Side-chain substitutions in a nanobody against a Streptomyces phosphopantetheine-binding protein

The site on this Streptomyces phosphopantetheine-binding protein posed a problem of mixed chemistry. Its helices and loops placed aliphatic and aromatic side chains among hydroxyl groups, two aspartates and an arginine, so a binder had to cover nonpolar surface without leaving buried polar groups unpaired. All structures and outcomes described here were computational predictions, and none was tested experimentally.

Target sequence: MVAHAPTVTSEMILRLIRSQIPDIFAERPLSEDADLWQAGMDSLSSVAVVVAVEEEYDVEFPDELLTREVFSSAAAISAAVRGLVD

Starting nanobody (VHH): QVQLVESGGGLVQAGGSLRLSCTASGRTSGIDIMAWFRQAPGKERDRVSAINIYDGTTWYHDSVKGRFTISRDNAKNTVYLQMNSLKPEDTAVYYCAATELIGAETESKYKYWGQGTQVTVSS

Predicted complex (target, then binder):
């Protein structure tokens, strides 16, 4: 039986972000609504996050979703990925 | 729309320096990244350097790291590429490019392009 893709949750997205940018989690955990750009994600580390999310969920973000707004929080990323897999 | 105009190209001897400028005009408020690409005759166009206009984070191709410096003057909507220790293999048409997309590493993600400026490095 073929396994289903993992369920998209903000919790999993935060784990992926932590794996790519552990430094922004150094002093405290981030909520799913925390602004990732203000927390310290920069343009280079955002690329790592995009790739990690695409690999985890086997998706490719279309250009219209590769925006600062979509990548502003784990919740926003989760919503975008959910739209791609549904 | 956004219009990009490059300047500063020319002929220089190996070991010399040039500074390229790129000025953006029009509706620039959405731009996330500005970058320099170059294309030598018979070669594909490659990204040389990039800068994020919000956080100032820079990127350099390994072939230019330590020799080239990208910077931005926010008041003038201008990006500079300071090119030092130039080599004949740096000879190319240099293009300024800009995009509204995050994480744009490949030329297909860049929506706005200048006309290019020739840089020729003689031995």
């Amino acid at each position: 039986m073929v396994a289903h893709a993992p369920t998209v949750t903000s919790e999993m997205i935060l784990r992926l972000i932590r794996s790519q940018i552990p430094d922004i989690f150094a002093e405290r955990p981030l909520s799913e609504d925390a602004d990732l750009w203000q927390a310290g994600m920069d343009s280079l580390s955002s690329v790592a996050v995009v790739v990690a999310v695409e690999e985890e969920y086997d998706v490719e973000f279309p250009d219209e979703l590769l925006t600062r707004e979509v990548f502003s929080s784990a919740a926003a990323i989760s919503a975008a990925v959910r739209g791609l897999v549904d | 729309q956004v219009q990009l105009v490059e300047s500063g190209g020319g002929l220089v001897q190996a070991g010399g320096s040039l500074r390229l400028s790129c000025t953006a005009s029009g509706r620039t408020s959405g731009i996330d990244i500005m970058a320099w690409f170059r294309q030598a005759p018979g070669k594909e166009r490659d990204r040389v350097s990039a800068i994020n206009i919000y956080d100032g984070t820079t990127w350099y191709h390994d072939s230019v790291k330590g020799r080239f410096t990208i910077s931005r003057d926010n008041a003038k909507n201008t990006v500079y590429l300071q090119m030092n220790s130039l080599k004949p293999e740096d000879t190319a048409v240099y293009y300024c490019a800009a995009t509204e997309l995050i994480g744009a590493e490949t030329e297909s993600k860049y929506k706005y392009w200048g006309q290019g400026t020739q840089v020729t490095v003689s031995s």

Numbering is sequential along each chain, and residues are the binder's unless assigned to the target. Initially, D32 in CDR1 formed a salt bridge with target R68. In CDR2, N52 and D55 met target S43, Y54 lay against target R68, and T57 against target L44. In CDR3, L101 and K109 engaged target D63, while I102 sat among target W37, L66, T67, R68 and F71. Each design was made from, and compared with, the best so far, termed the parent.

1. Modeling suggested that, upon D32T/E105D, the binder lost affinity for the target. Threonine could not preserve the salt bridge from D32 to target R68, whereas E105 had only grazed target V47. The lost charge pair was a plausible cause, but the variant could not be placed reliably on the target. The starting design remained the parent.

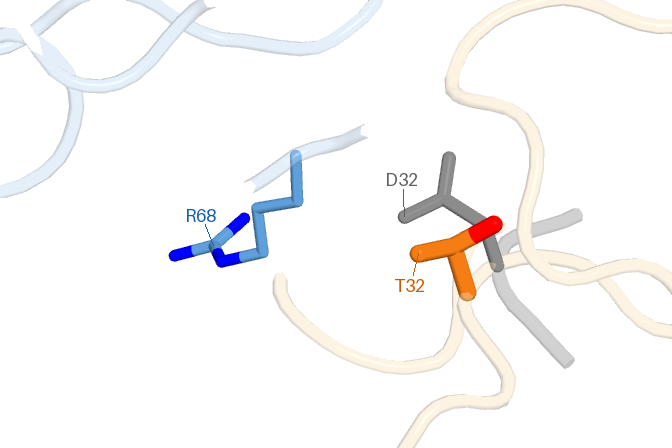
D32T beside target R68, with the old side chain in gray, the new in orange and the target in blue. In every panel, a dashed line is a polar contact in that particular model; only those that persist from model to model count as bonds in the text.

2. In this binder, M34V/I53W/T57I/K109R was predicted to boost binding greatly. I57 kept the contact with target L44 and also reached target D42, while R109 preserved the salt bridge to target D63. Positions 34 and 53 made no persistent target contact before or after. Isoleucine probably suited the neighboring leucine better than polar threonine had, although no substitution was isolated. All four were carried forward.

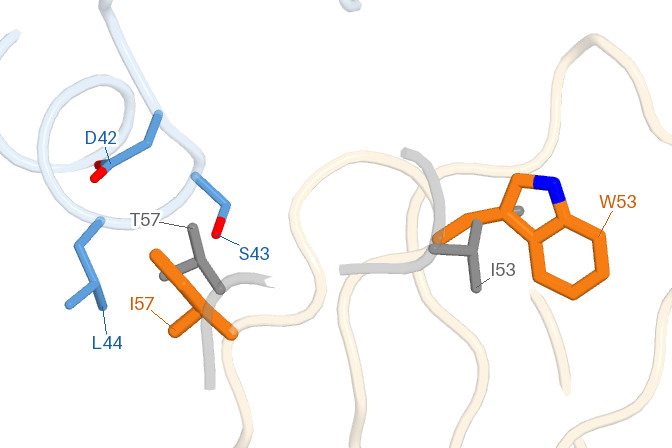
T57I and I53W with target D42, S43 and L44.

3. In the model, L101H/I102W rendered the binder far less sticky toward the target. In the parent, L101 rested against target D63, and I102 contacted target L66, T67, R68 and F71 while forming a main-chain hydrogen bond with target L66. Tryptophan may have been too bulky there, but no dependable binding geometry emerged.

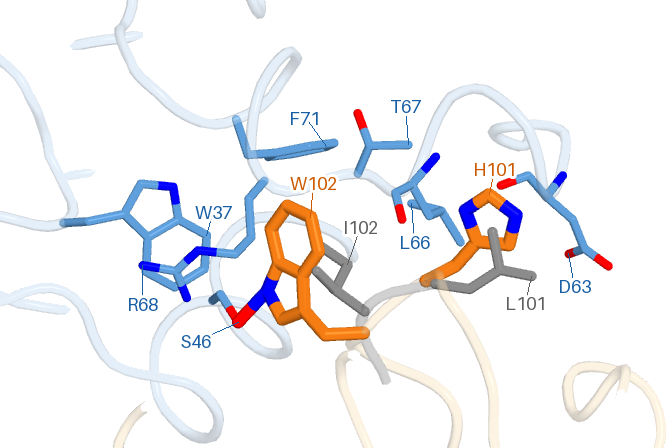
I102W and L101H with target W37, D63, L66, R68 and F71.

4. Modeling suggested that, upon G56P/T106S, the binder lost much of its affinity. Neither original residue touched the target consistently, and the variant's placement was uncertain, so contacts did not explain the result. Proline may have excluded a CDR2 backbone conformation available to glycine.

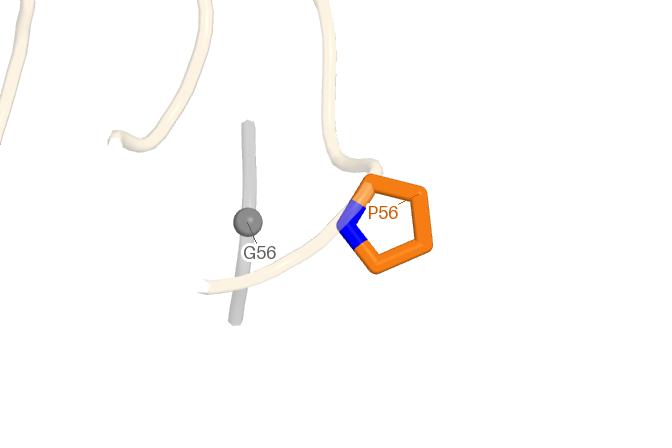
G56P, with no target residue near enough to be drawn.

5. In this binder, D32A/L101G/I102L/R109G was predicted to reduce binding sharply. The substitutions removed the side chains that formed salt bridges with target R68 and D63, stripped the leucine from beside the latter, and reshaped position 102. No reliable complex was obtained, and the loss could have been cumulative.

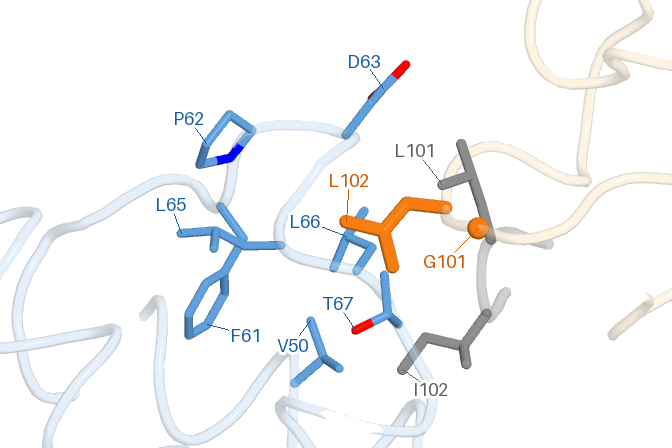
I102L and L101G, superimposed on the parent's pose, with target V50, D63, L66 and T67.

6. In the model, I102Y/R109Y left the binder much less sticky. A large phenol replaced the compact isoleucine beside target L66 and F71, and another replaced the positive partner of target D63. Either crowding or loss of charge could have been responsible, as the new contacts could not be established.

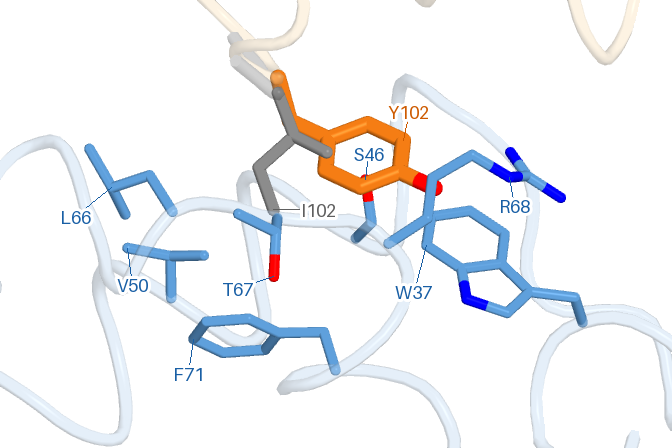
I102Y, overlaid on the parent's pose, with target W37, L66, R68 and F71.

7. Modeling suggested a large loss of affinity upon D32N/I102F. Asparagine resembled aspartate in size but lacked the charge that had paired with target R68. Phenylalanine kept position 102 nonpolar but introduced a rigid ring, which may have fitted poorly. The variant had no well-defined position on the target.

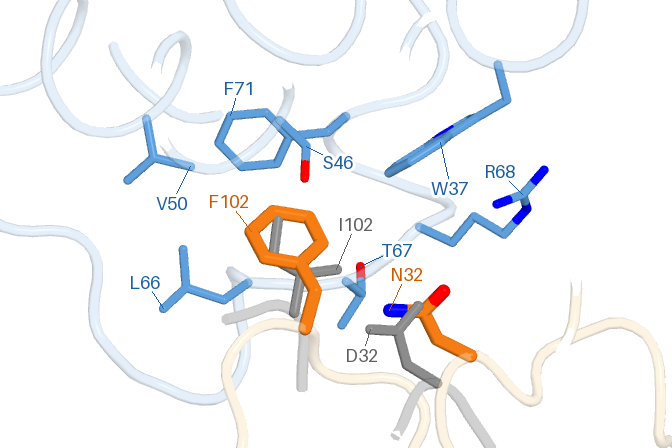
I102F and D32N with target W37, L66, R68 and F71.

8. In this binder, Y54I/D55E/I102L/R109Y was predicted to weaken binding greatly. D55 had hydrogen-bonded to target S43, including its backbone, and the longer glutamate may have misplaced the carboxylate. The ring against target R68 and the charge facing target D63 were also removed. Without a trustworthy structure, these effects could not be separated from that of I102L.

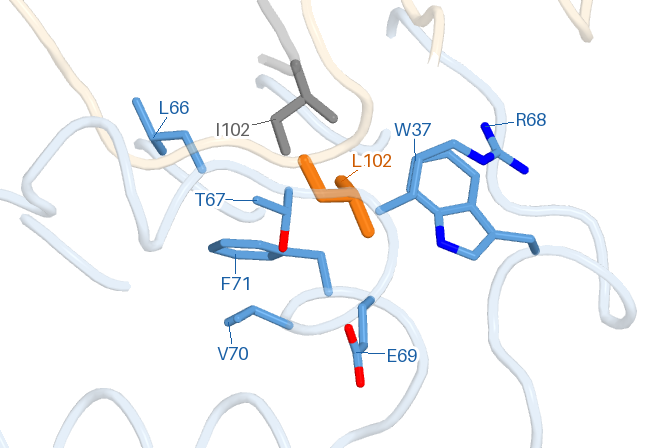
I102L, placed on the parent's pose, with target W37, L66, R68 and F71.

9. In the model, D55I/I102V made the binder far less sticky. Isoleucine removed a negative charge close to target D42 but could not supply side-chain hydrogen bonds to target S43, and valine offered one carbon fewer for packing. These costs may have outweighed any relief of repulsion, although the bound arrangement was unresolved.

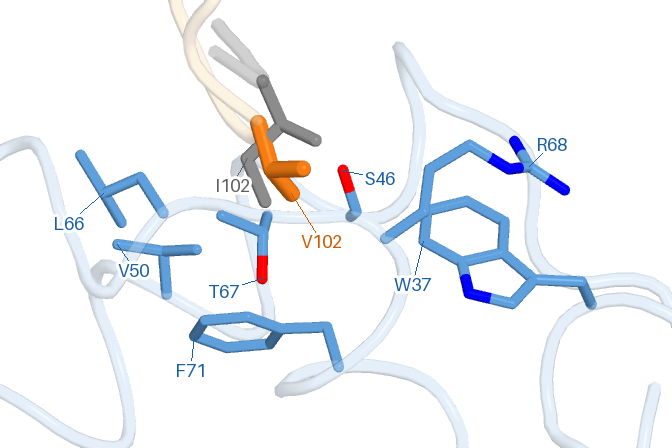
I102V with target W37, L66, T67, R68 and F71.

10. Modeling suggested that, upon N52S/Y54W/D55L/L101W, affinity fell steeply. Both N52 and D55 had met target S43, while the two tryptophans replaced residues lying against target R68 and D63. Disruption around the target serine was one possible explanation, but the variant could not be positioned with confidence.

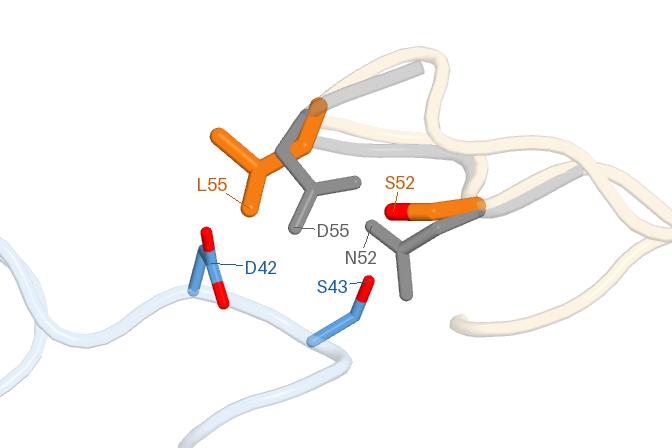
D55L and N52S, superimposed on the parent's pose, with target D42 and S43.

11. In this binder, L101W/G103I was predicted to boost binding. G103 had scarcely reached target V47, whereas I103 packed against target V47, V50 and L66. W101 kept the contact with target D63 and added target T67. Greater burial of nonpolar surface apparently outweighed the accompanying loss of the salt bridge between D32 and target R68. This design replaced design 2 as the parent.

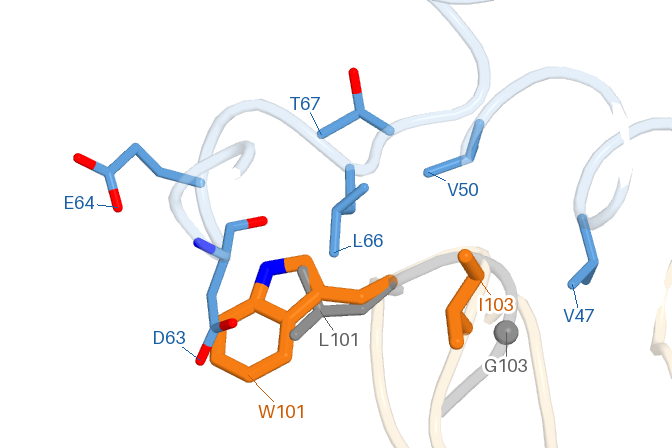
L101W and G103I with target V47, V50, D63, L66 and T67.

12. In the model, D32Q/W101H/I103A/R109F rendered the binder much less sticky. Q32 settled against target R68, and H101 hydrogen-bonded to the backbone of target D63 and L66. However, A103 only brushed target V47 and L66, and F109 touched target D63 without a salt bridge. The new contacts seemingly could not replace the lost hydrophobic packing and charge pairing.

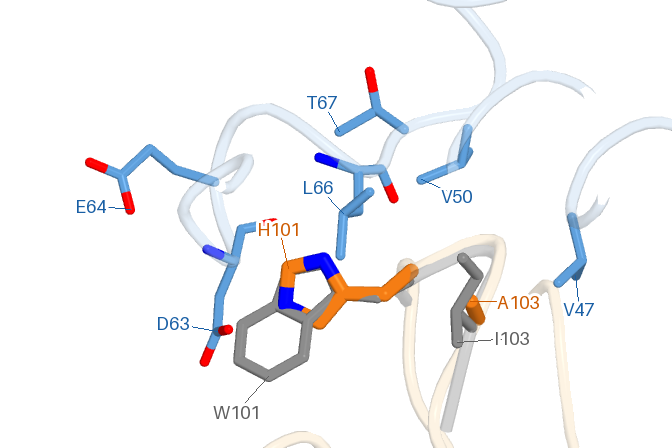
W101H and I103A with target V47, V50, D63 and L66.

13. Modeling suggested that, upon D55E/I57L/E100N/R109P, the binder lost a great deal of affinity. The partners of target D42, S43 and L44 changed shape, and proline removed the charge facing target D63 while potentially distorting CDR3. E100 had made only marginal contact with target L66. No credible complex was available to distinguish these effects.

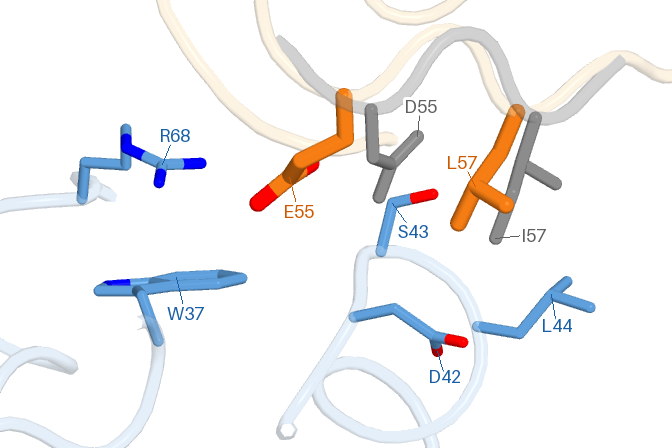
I57L and D55E, overlaid on the parent's pose, with target D42, S43 and L44.

14. In this binder, Y54L/I57N was predicted to reduce binding markedly. L54 still lay against target R68, and N57 still touched target L44 while gaining hydrogen bonds to target D42 and S43. The contacts alone therefore did not explain the loss. A smaller surface at position 54, or the cost of desolvating an amide at 57, may have contributed.

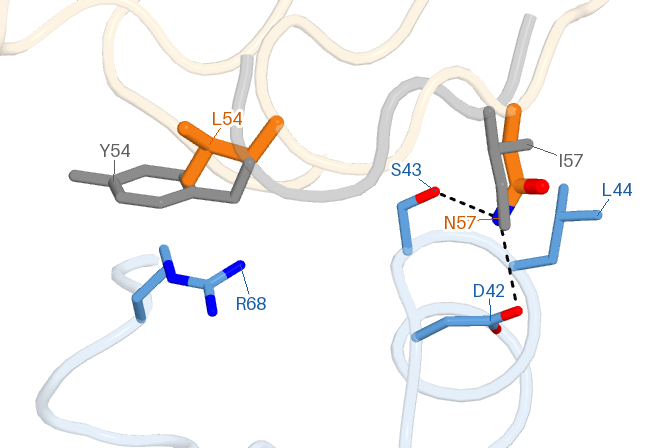
I57N and Y54L with target D42, S43, L44 and R68.

15. In the model, D55R/W101R left the binder far less sticky. Although target D42 and D63 offered nearby negative charges, the arginines replaced a hydrogen-bond acceptor for target S43 and a ring lying against target D63 and T67. The new geometry was uncertain, but charge complementarity alone appeared insufficient.

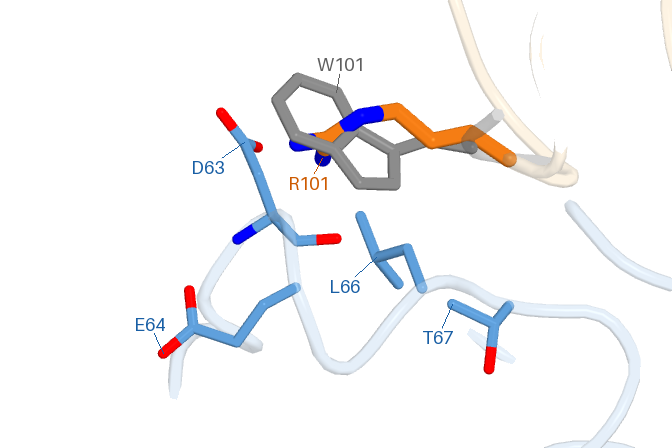
W101R with target D63, E64, L66 and T67.

16. Modeling suggested that, upon W101K/I102W, affinity dropped greatly. Lysine replaced the broad ring against target D63 and T67, and tryptophan enlarged the residue beside target L66 and F71. As in the other designs with an aromatic residue at 102, no reliable placement was found, consistent with limited room there.

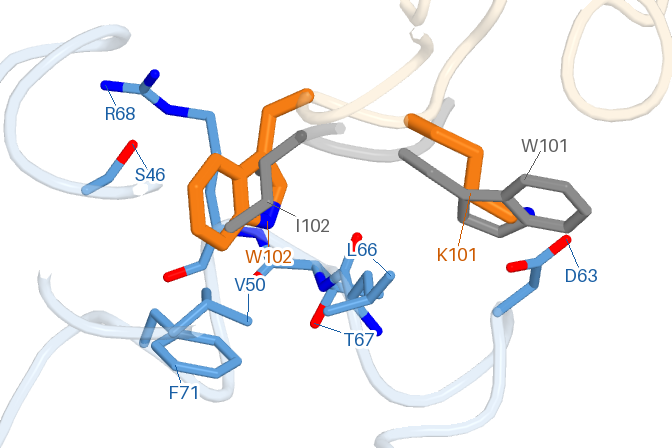
I102W and W101K with target D63, L66, T67, R68 and F71.

17. In this binder, D32T/I57L/I102L/R109Q was predicted to reduce binding. L102 preserved the isoleucine's contacts and added target W37, so leucine could be accommodated, and position 32 still only grazed target R68. However, L57 lost target D42, I103 lost target V50, and Q109 formed a hydrogen bond with target D63 in place of the salt bridge. Together, these changes probably loosened the interface.

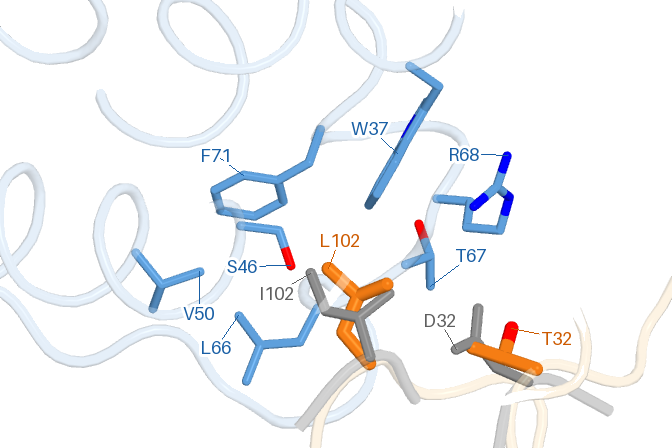
I102L and D32T with target W37, L66, R68 and F71.

18. In the model, T99S/W101L rendered the binder stickier toward the target. Position 99 had no lasting target contact in either form, and the restored L101 touched target D63 but not T67, so contacts did not account for the gain. Tryptophan was evidently dispensable here, which pointed to G103I as the likelier source of the improvement in design 11. Both substitutions were carried forward.

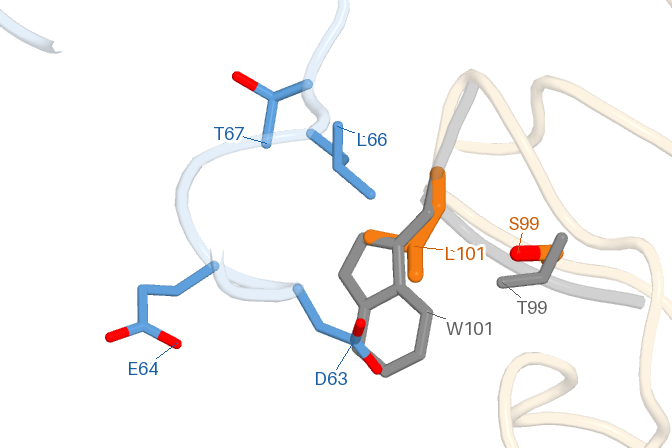
W101L and T99S with target D63, E64, L66 and T67.

19. Modeling suggested that, upon L101K/I103N, the binder lost much of its affinity. K101 lay against target D63, as leucine had, without forming a salt bridge. N103 kept the contact with target V47 but lost target V50. A polar amide probably suited these valines poorly, although the lysine may also have contributed.

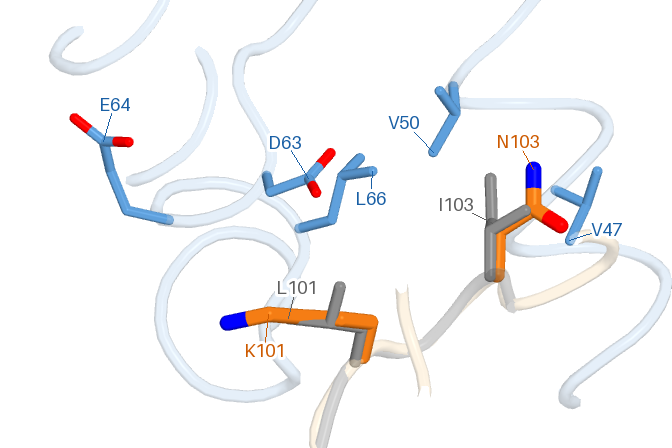
L101K and I103N with target V47, V50 and D63.

Design 18 was the best overall. It carried M34V/I53W/T57I/T99S/G103I/K109R relative to the starting nanobody and was predicted to bind far better, with a confidently modeled interface.

Final sequence: QVQLVESGGGLVQAGGSLRLSCTASGRTSGIDIVAWFRQAPGKERDRVSAINWYDGITWYHDSVKGRFTISRDNAKNTVYLQMNSLKPEDTAVYYCAASELIIAETESRYKYWGQGTQVTVSS

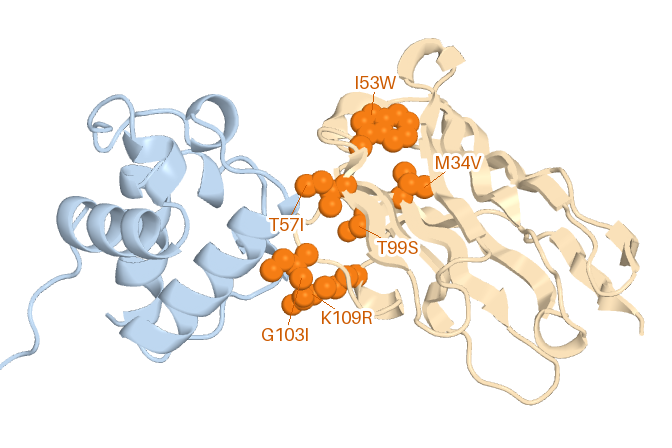
The whole final complex, with the target in pale blue, the binder in pale orange and side chains differing from the start as orange spheres.

Because substitutions were always combined, preferences at single positions remained inferences. The predictions favored an aliphatic center in CDR3: I102 against target W37, L66, T67, R68 and F71, with its main-chain hydrogen bond to target L66, and I103 over target V47 and V50. Target D63 was best served by packing from L101 and a positive charge at 109. In CDR2, the favored arrangement placed N52 and the short, hydrogen-bonding D55 at target S43, aromatic Y54 against target R68, and nonpolar I57 against target D42 and L44.

The predictions disfavored designs with an aromatic residue at 102, an alanine or polar amide in place of I103, a basic residue at 101, a neutral residue at 109, a replacement for D55, or proline at 56. On the whole, they favored close nonpolar packing with the polar anchors on target S43 and D63 intact, over additional hydrogen bonds gained at its expense.